# Side-chain swaps in a minibinder against primosomal replication protein N

The target is primosomal replication protein N from a Burkholderiaceae bacterium.

Target sequence: MNQLRIRGKPVAKSALRYTPAGIAVLEASFAHEATVTEAAAERTLTFEFAAIALGAVAQALDREPLGKPMTLEGFIAPRTRRSTRLVMHITEFKITD

Starting binder sequence: GRERVLYEEDGSRIYYDWERVEDDGDLRVPIRVRGRNSEGEDVTVLYEIDADEFETDDPTDEEIEATIERVFRANIRRARERIEEANQ

Structure prediction before any mutation:
Amino acid sequence: MNQLRIRGKPVAKSALRYTPAGIAVLEASFAHEATVTEAAAERTLTFEFAAIALGAVAQALDREPLGKPMTLEGFIAPRTRRSTRLVMHITEFKITD
Amino acid sequence: GRERVLYEEDGSRIYYDWERVEDDGDLRVPIRVRGRNSEGEDVTVLYEIDADEFETDDPTDEEIEATIERVFRANIRRARERIEEANQ
């Protein structure tokens, strides 16, 4: 099981790129803010995280302006097989009001 | 980087250049592919090769170019179509 659901606002997006096989790729950074409970204490989390989208999701995300709140779904994985840096791989997003 | 010919047919040419980029310890190879679209406009399409296409973590420039040309040769129809359909 590797499923991630998180809210964020896109604060930066790459230009669209393609794999040689023609799959669209878009990288983005999201700002996240939430209050969580951990070990019976509340914490306010404020951070940015890196994300990547492929295919139709990449093209859809490319069309969205920065700063709109979104609910993101996907999974966590290295950006590439050799990378130790983890990013969110977005498989679906929705604009949140 | 140095611009190179990726594809040529009947006087129509598609070019590419690339650069070696280190991103937090990871090798990245962004590629720009240029040609004329169906309306005769000059367009650039951005590509990147998956690092897994390289046999080592530290390929030479020659190995990178050979890999680019190999993977695009296998996908040249799609690359041509994307150039033709691209907007300026």

All structures and binding effects described here are predicted by computation, and none is an experimental measurement.

## Mutant 1: P30->I, V45->S, F54->M

The starting binder is our template, the design to beat, and it receives P30->I, V45->S and F54->M. P30 has no stable partner, V45 rests against target Y18, and the F54 backbone hydrogen-bonds to target R82.

Predicted affinity decreases, so the template stays. I30 reaches target R17, but positions 45 and 54 both disengage, which probably outweighs that gain.

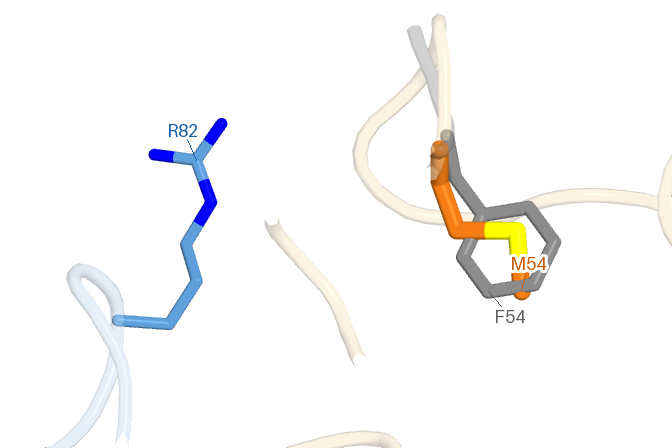
F54->M beside target R82, with the old side chain gray, the new one orange and the target blue. In every panel, a dashed line is a polar contact in that particular model; a bond that most other predictions lack is treated as absent in the text.

## Mutant 2: Y47->L, F54->G

Y47->L replaces a strand 4 ring lying across target Y18, T19 and P20, while F54->G changes the loop residue bonded to target R82.

The predicted effect is strongly negative. No reliable binding arrangement emerges, so there are no contacts to interpret. Leucine may cover too little surface, or glycine may loosen the loop.

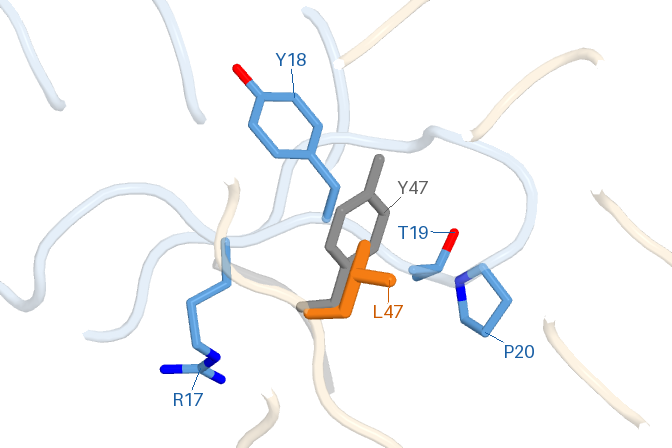
Y47->L with target R17, Y18, T19 and P20.

## Mutant 3: D26->L, F54->Q

Here D26->L accompanies F54->Q. D26, on strand 3, touches and hydrogen-bonds to target S83, next to the arginine held by F54.

This mutant ranks worse. L26 settles against target T80, Q54 has no lasting contact, and binder E48 loses its salt bridge to target R79. A poorer polar hold on this target loop is a plausible cause.

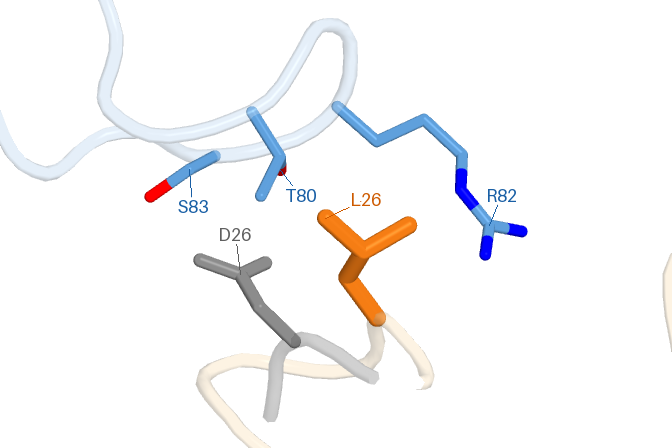
D26->L with target T80, R82 and S83.

## Mutant 4: V45->I, R82->W

V45->I and R82->W alter two binder residues that lean on target Y18. The binder's own R82, on its helix, also hydrogen-bonds to that tyrosine and to the target G22 backbone.

Computed binding goes down sharply. W82 touches both target residues without hydrogen bonds, and I45 only grazes Y18. The bulkier pair may fit poorly around the tyrosine, though either swap could be responsible.

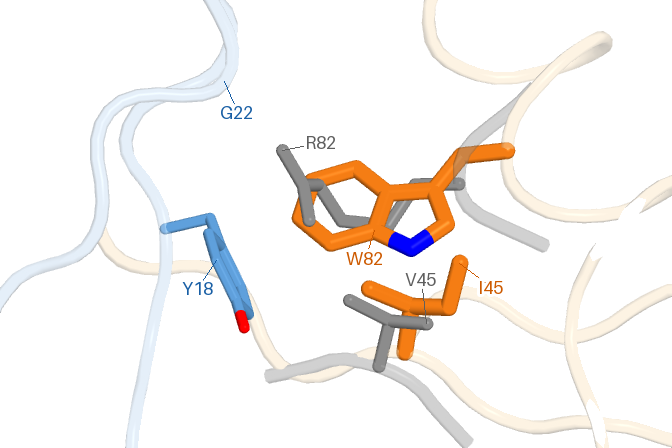
Binder R82->W and V45->I with target Y18 and G22.

## Mutant 5: F72->S

The lone swap F72->S removes a helix phenylalanine that sits against target P20.

It is predicted to be strongly deleterious. Serine makes no stable contact, and binder Y47 also loses touch with P20. The phenyl ring likely helps build a hydrophobic cradle for the proline, which a small polar residue cannot maintain.

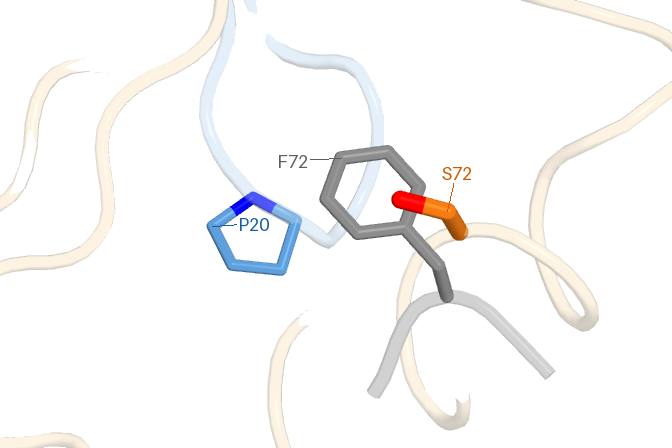
F72->S beside target P20.

## Mutant 6: D10->G, L46->P, R78->T

This mutant combines D10->G, L46->P and R78->T. Loop residue D10 has no regular target partner. L46, on strand 4, touches target R17 and pairs with the Y18 backbone, while helix residue R78 hydrogen-bonds to the target A21 backbone.

Predicted affinity increases, and all three swaps enter the template. P46 keeps both contacts, T78 skims target P20 through G22, and G10 stays unengaged. Binder D52 gains contacts with target T80 and R81. Proline can still accept a backbone hydrogen bond and may stiffen the strand in a useful shape, but its contribution is not isolated.

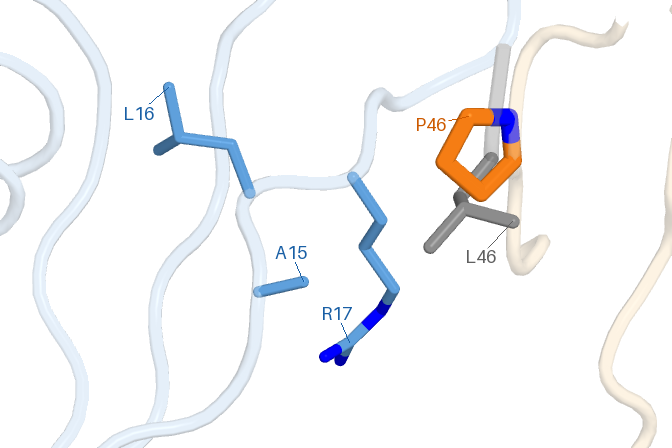
L46->P with target A15, L16 and R17.

## Mutant 7: D57->P

D57->P replaces a loop aspartate that lies against target R82 and forms a salt bridge with it.

The swap is predicted to be beneficial and is carried forward. P57 hardly reaches the arginine, so the contacts do not explain the gain. Perhaps restricting the loop's motion is worth more than an exposed ion pair.

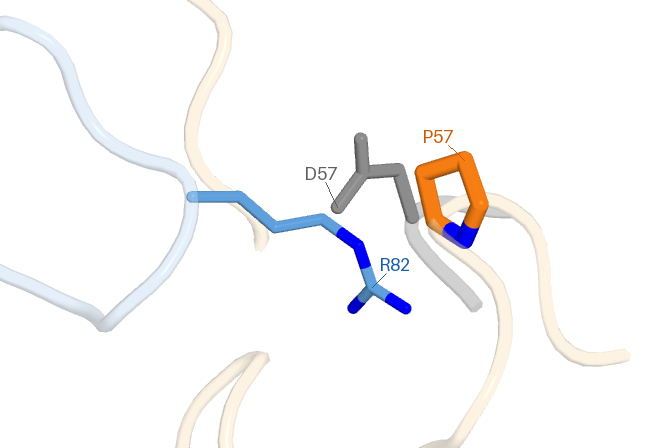
D57->P beside target R82.

## Mutant 8: Y47->F, E48->V, F54->L

Y47->F, E48->V and F54->L come together. Y47 covers target Y18 through P20, E48 forms a salt bridge with target R17 and pairs with the Y18 backbone, and F54 bonds to target R82.

The combination ranks far worse. F47 preserves the ring contacts, and V48 keeps the backbone pairing while touching target V25. The lost R17 salt bridge and the disengaged L54 therefore look the likelier causes.

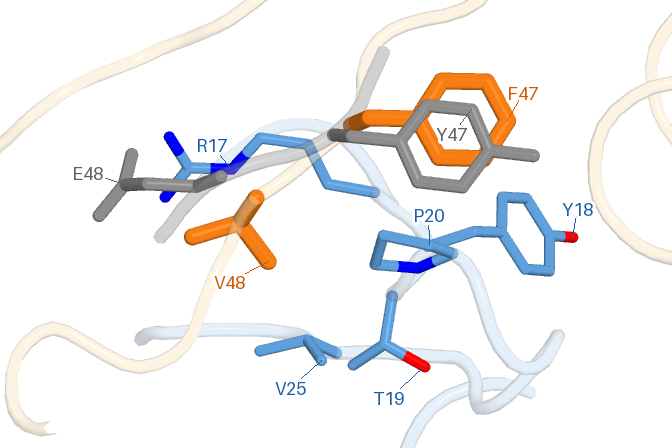
E48->V and Y47->F with target R17, Y18, T19, P20 and V25.

## Mutant 9: F54->Q, R82->Y

F54->Q changes the loop residue bonded to target R82. On the binder helix, R82->Y replaces the arginine that touches target Y18 and bonds to the G22 backbone.

Predicted affinity decreases steeply. Y82 retains both interactions, whereas Q54 merely brushes its target arginine. That points toward the loop swap, although a cost from the aromatic ring at binder position 82 cannot be excluded.

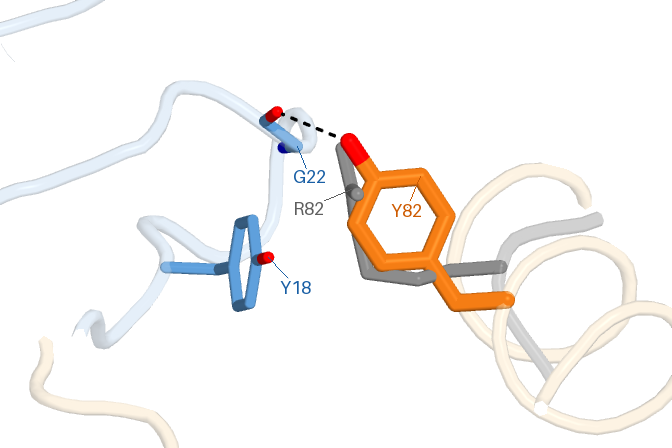
Binder R82->Y with target Y18 and G22.

## Mutant 10: P46->G

P46->G acts alone on the strand residue that rests on target R17 and pairs with Y18.

The predicted effect is large and negative. Glycine keeps the backbone hydrogen bond but loses R17, while binder I49 and N75 lose their packing against target P20 and A21, respectively. Position 46 seems to need side-chain surface, backbone restraint or both.

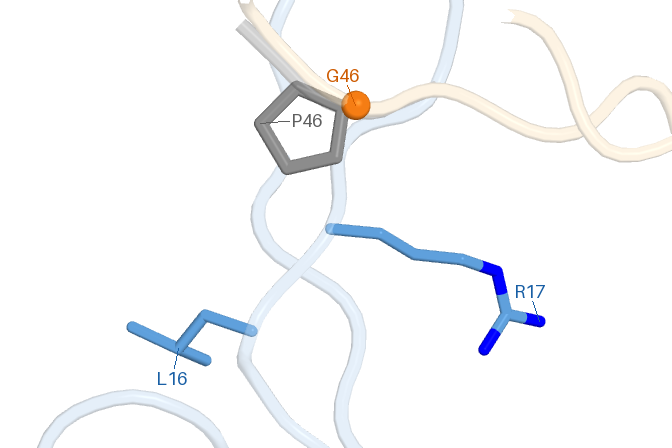
P46->G with target L16 and R17.

## Mutant 11: A51->S, V71->L

A51->S adds a hydroxyl to a loop residue just within reach of target T80 and R82. V71->L enlarges a helix residue touching target P20.

Computed binding goes up, making this the template. S51 hydrogen-bonds to T80, and L71 remains against P20. Binder D26 switches from target S83 and R85 to T80, and binder D50 gains a salt bridge to target R79. The new polar network may account for the gain, as might a snugger fit around the proline.

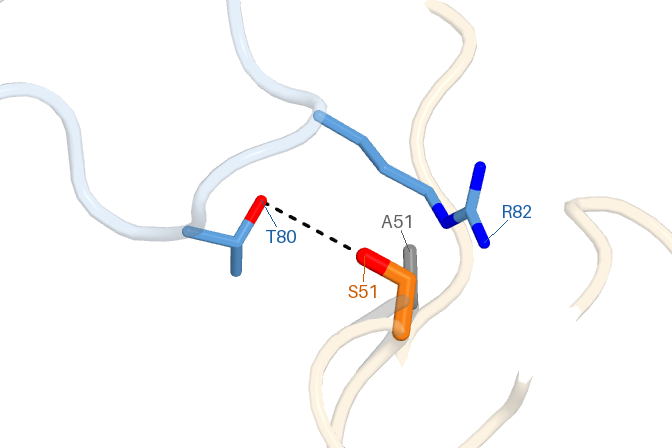
A51->S with target T80 and R82.

## Mutant 12: D50->T

D50->T takes the charge off a strand 4 residue that pairs with target R79 and touches T80.

The swap is predicted to be neutral, and the template keeps D50. Threonine holds the T80 contact without the salt bridge, suggesting that this ion pair adds little.

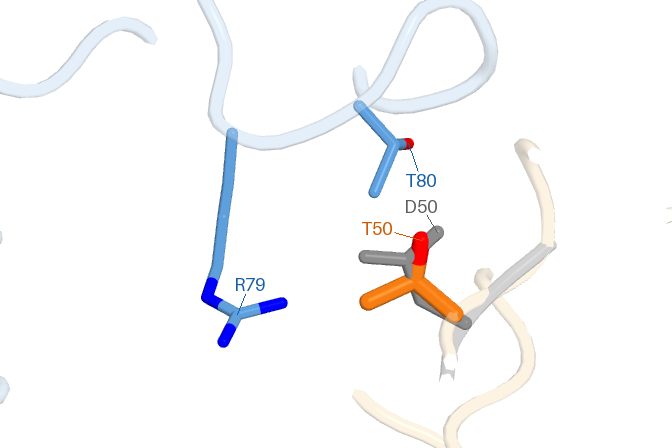
D50->T with target R79 and T80.

## Mutant 13: Y47->L, F54->W, P57->L

The swaps are Y47->L, F54->W and P57->L. In the current template, Y47 spans target Y18 through P20, the F54 backbone bonds to target R81 and R82, and P57 leans on the latter.

Computed binding drops a long way, and the complex cannot be modelled with confidence. Mutant 2 shares Y47->L and behaves similarly, which suggests that the ring matters, but both mutants also alter F54.

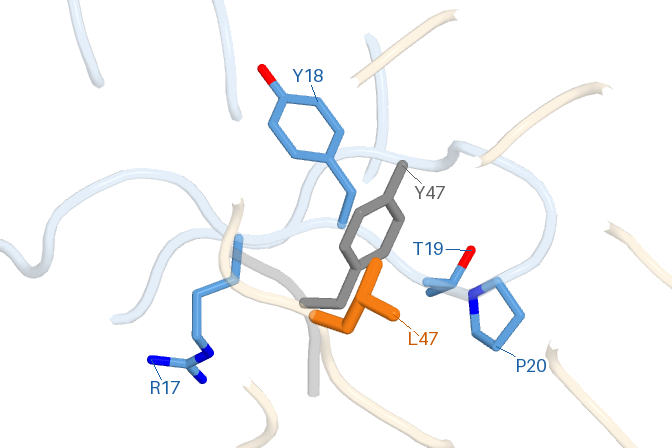
Y47->L alongside target R17, Y18, T19 and P20.

## Mutant 14: D50->H, S51->D

D50->H and S51->D move a negative charge one step along the binder. D50 contacts target R79 and T80, and S51 hydrogen-bonds to T80.

The pair is predicted to be deleterious. H50 hydrogen-bonds to R79, and D51 keeps T80 while adding target R82, so the local contacts offer little explanation. Binder D52 does lose a bond to the target R81 backbone, possibly reflecting a less favorable loop shape.

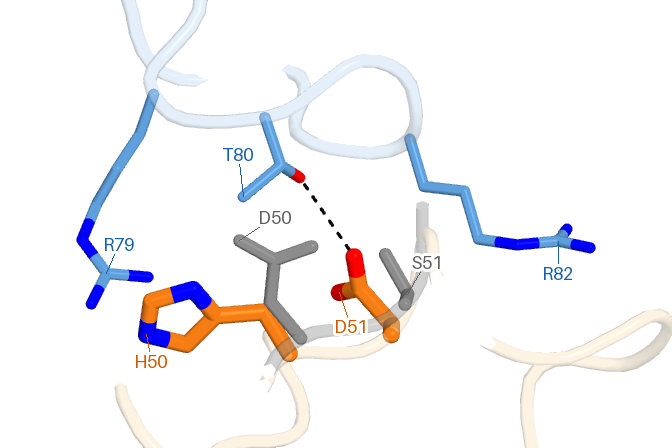
S51->D and D50->H with target R79, T80 and R82.

## Mutant 15: R28->E, F54->Y, R82->L

R28->E joins F54->Y and R82->L. R28, on strand 3, forms a salt bridge with target E27 but sits near the positive R17 and R79. F54 holds target R81 and R82, and binder R82 contacts target Y18 and G22.

This mutant ranks much worse. E28 pairs with target R79, but binder E48 loses that partner, so the acids may simply compete. Y54 disengages, and L82 keeps only Y18. The loop is again a suspect, though the three effects cannot be separated.

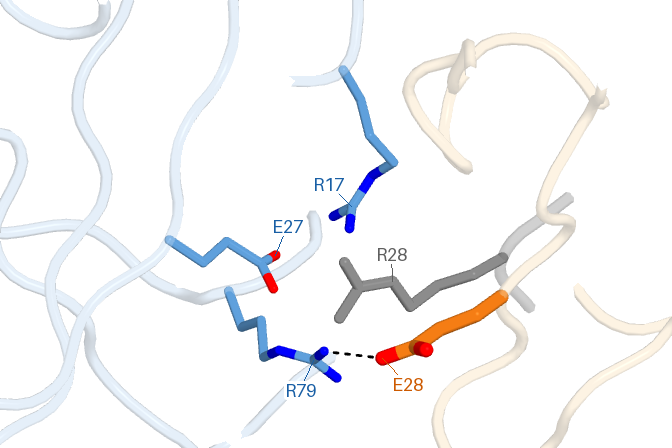
R28->E with target R17, E27 and R79.

## Mutant 16: R82->I

By itself, R82->I replaces the binder arginine that lies against target Y18 and hydrogen-bonds to G22.

Predicted affinity is essentially unchanged, and the template retains arginine. Isoleucine nestles against both target residues without a hydrogen bond. Neither the charge nor that bond appears necessary when the side chain fits.

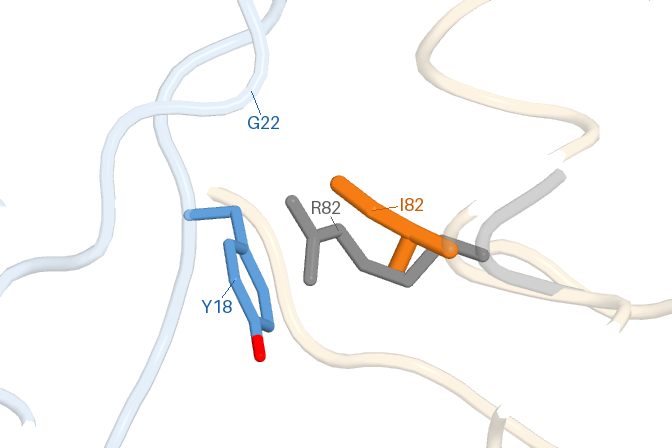
Binder R82->I with target Y18 and G22.

## Mutant 17: L71->V, F72->L, R82->V

L71->V, F72->L and R82->V shorten three binder helix residues. The first two touch target P20, and the third meets target Y18 and G22.

The predicted effect is negative. V71 and L72 still reach P20, but V82 scarcely meets Y18. Smaller side chains probably fill this part of the interface less completely.

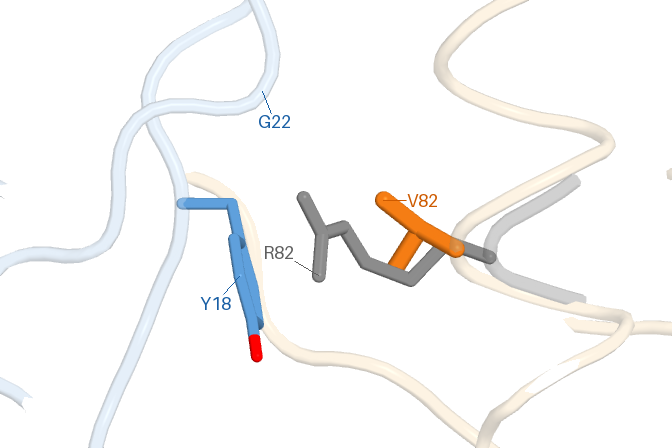
Binder R82->V with target Y18 and G22.

## Mutant 18: D52->R, E55->V, R82->Y

D52->R and E55->V alter the binder loop, and R82->Y alters the helix residue facing target Y18 and G22. D52 touches target T80 and holds R81 through hydrogen bonds and a salt bridge, while the E55 backbone bonds to target R82.

Computed binding goes down. Y82 preserves the helix contacts, but R52 only grazes R81 and V55 lets go. Binder E48 and D50 also lose target R79. Making the loop more positive likely suits this arginine-rich surface poorly.

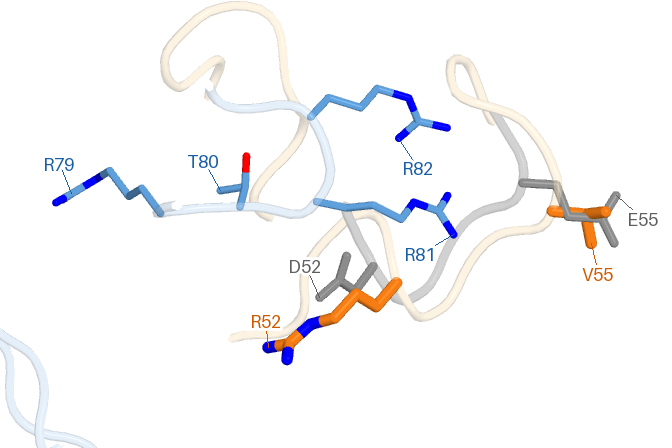
D52->R and E55->V with target R79, T80, R81 and R82.

## Mutant 19: E48->T

E48->T replaces the strand glutamate that forms salt bridges with target R17 and R79 and pairs with the Y18 backbone.

The mutant ranks worse than the template. Threonine still touches R17 and keeps the backbone pairing, but both salt bridges vanish, as does the one from binder D50 to R79. A long acidic side chain seems valuable between these arginines.

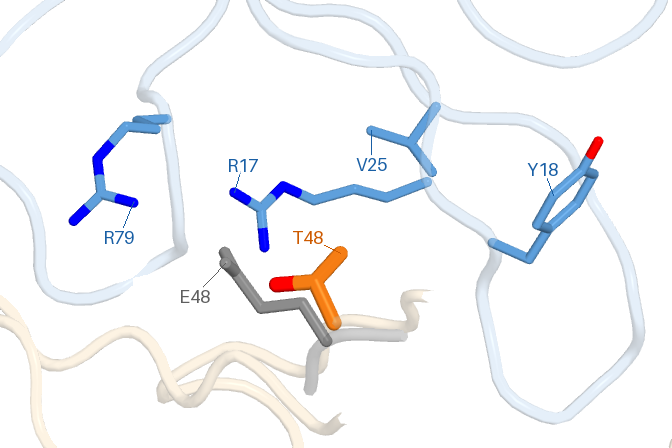
E48->T with target R17, Y18, V25 and R79.

## The resulting design and what the target wants

The best design is mutant 11, which carries D10->G, L46->P, A51->S, D57->P, V71->L and R78->T. It ranks far better than the starting binder, and its interface is predicted with confidence.

Final binder sequence: GRERVLYEEGGSRIYYDWERVEDDGDLRVPIRVRGRNSEGEDVTVPYEIDSDEFETPDPTDEEIEATIERLFRANIRTARERIEEANQ

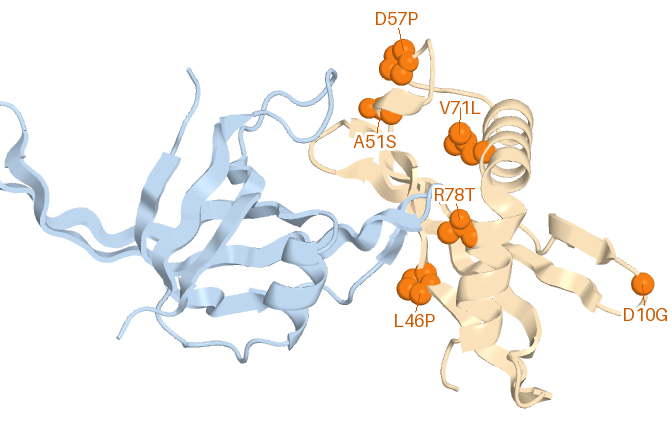
The final complex, with the target pale blue, the binder pale orange and side chains that differ from the start as orange spheres.

The predictions favor a binder strand paired with the backbone of target Y18 and supported by its side chains: proline at 46, an aromatic ring at 47 and glutamate at 48, reaching target R17 and R79. Beside it, they favor substantial hydrophobic residues around target P20, supplied by binder L71 and F72. The clearest things to avoid, each shown by a single swap, are glycine at 46, serine at 72 and, less severely, threonine in place of the acid at 48.

Against the basic target loop from R79 to R82, the preferred binder offers serine at 51, acids at 52 and 55, phenylalanine at 54 and proline at 57. Of these, only the proline's benefit is isolated. Every mutant that replaces F54 ranks worse, always alongside other swaps, so its ring may position the backbone for hydrogen bonding and is safest left alone.

Some polar contacts appear dispensable, since the binder tolerates threonine at 50 and isoleucine at 82, although aromatic residues at 82 occur only in mutants that rank worse. Overall, the predictions favor a restrained backbone, a well-filled cradle for target P20 and a well-placed acid over simply accumulating salt bridges.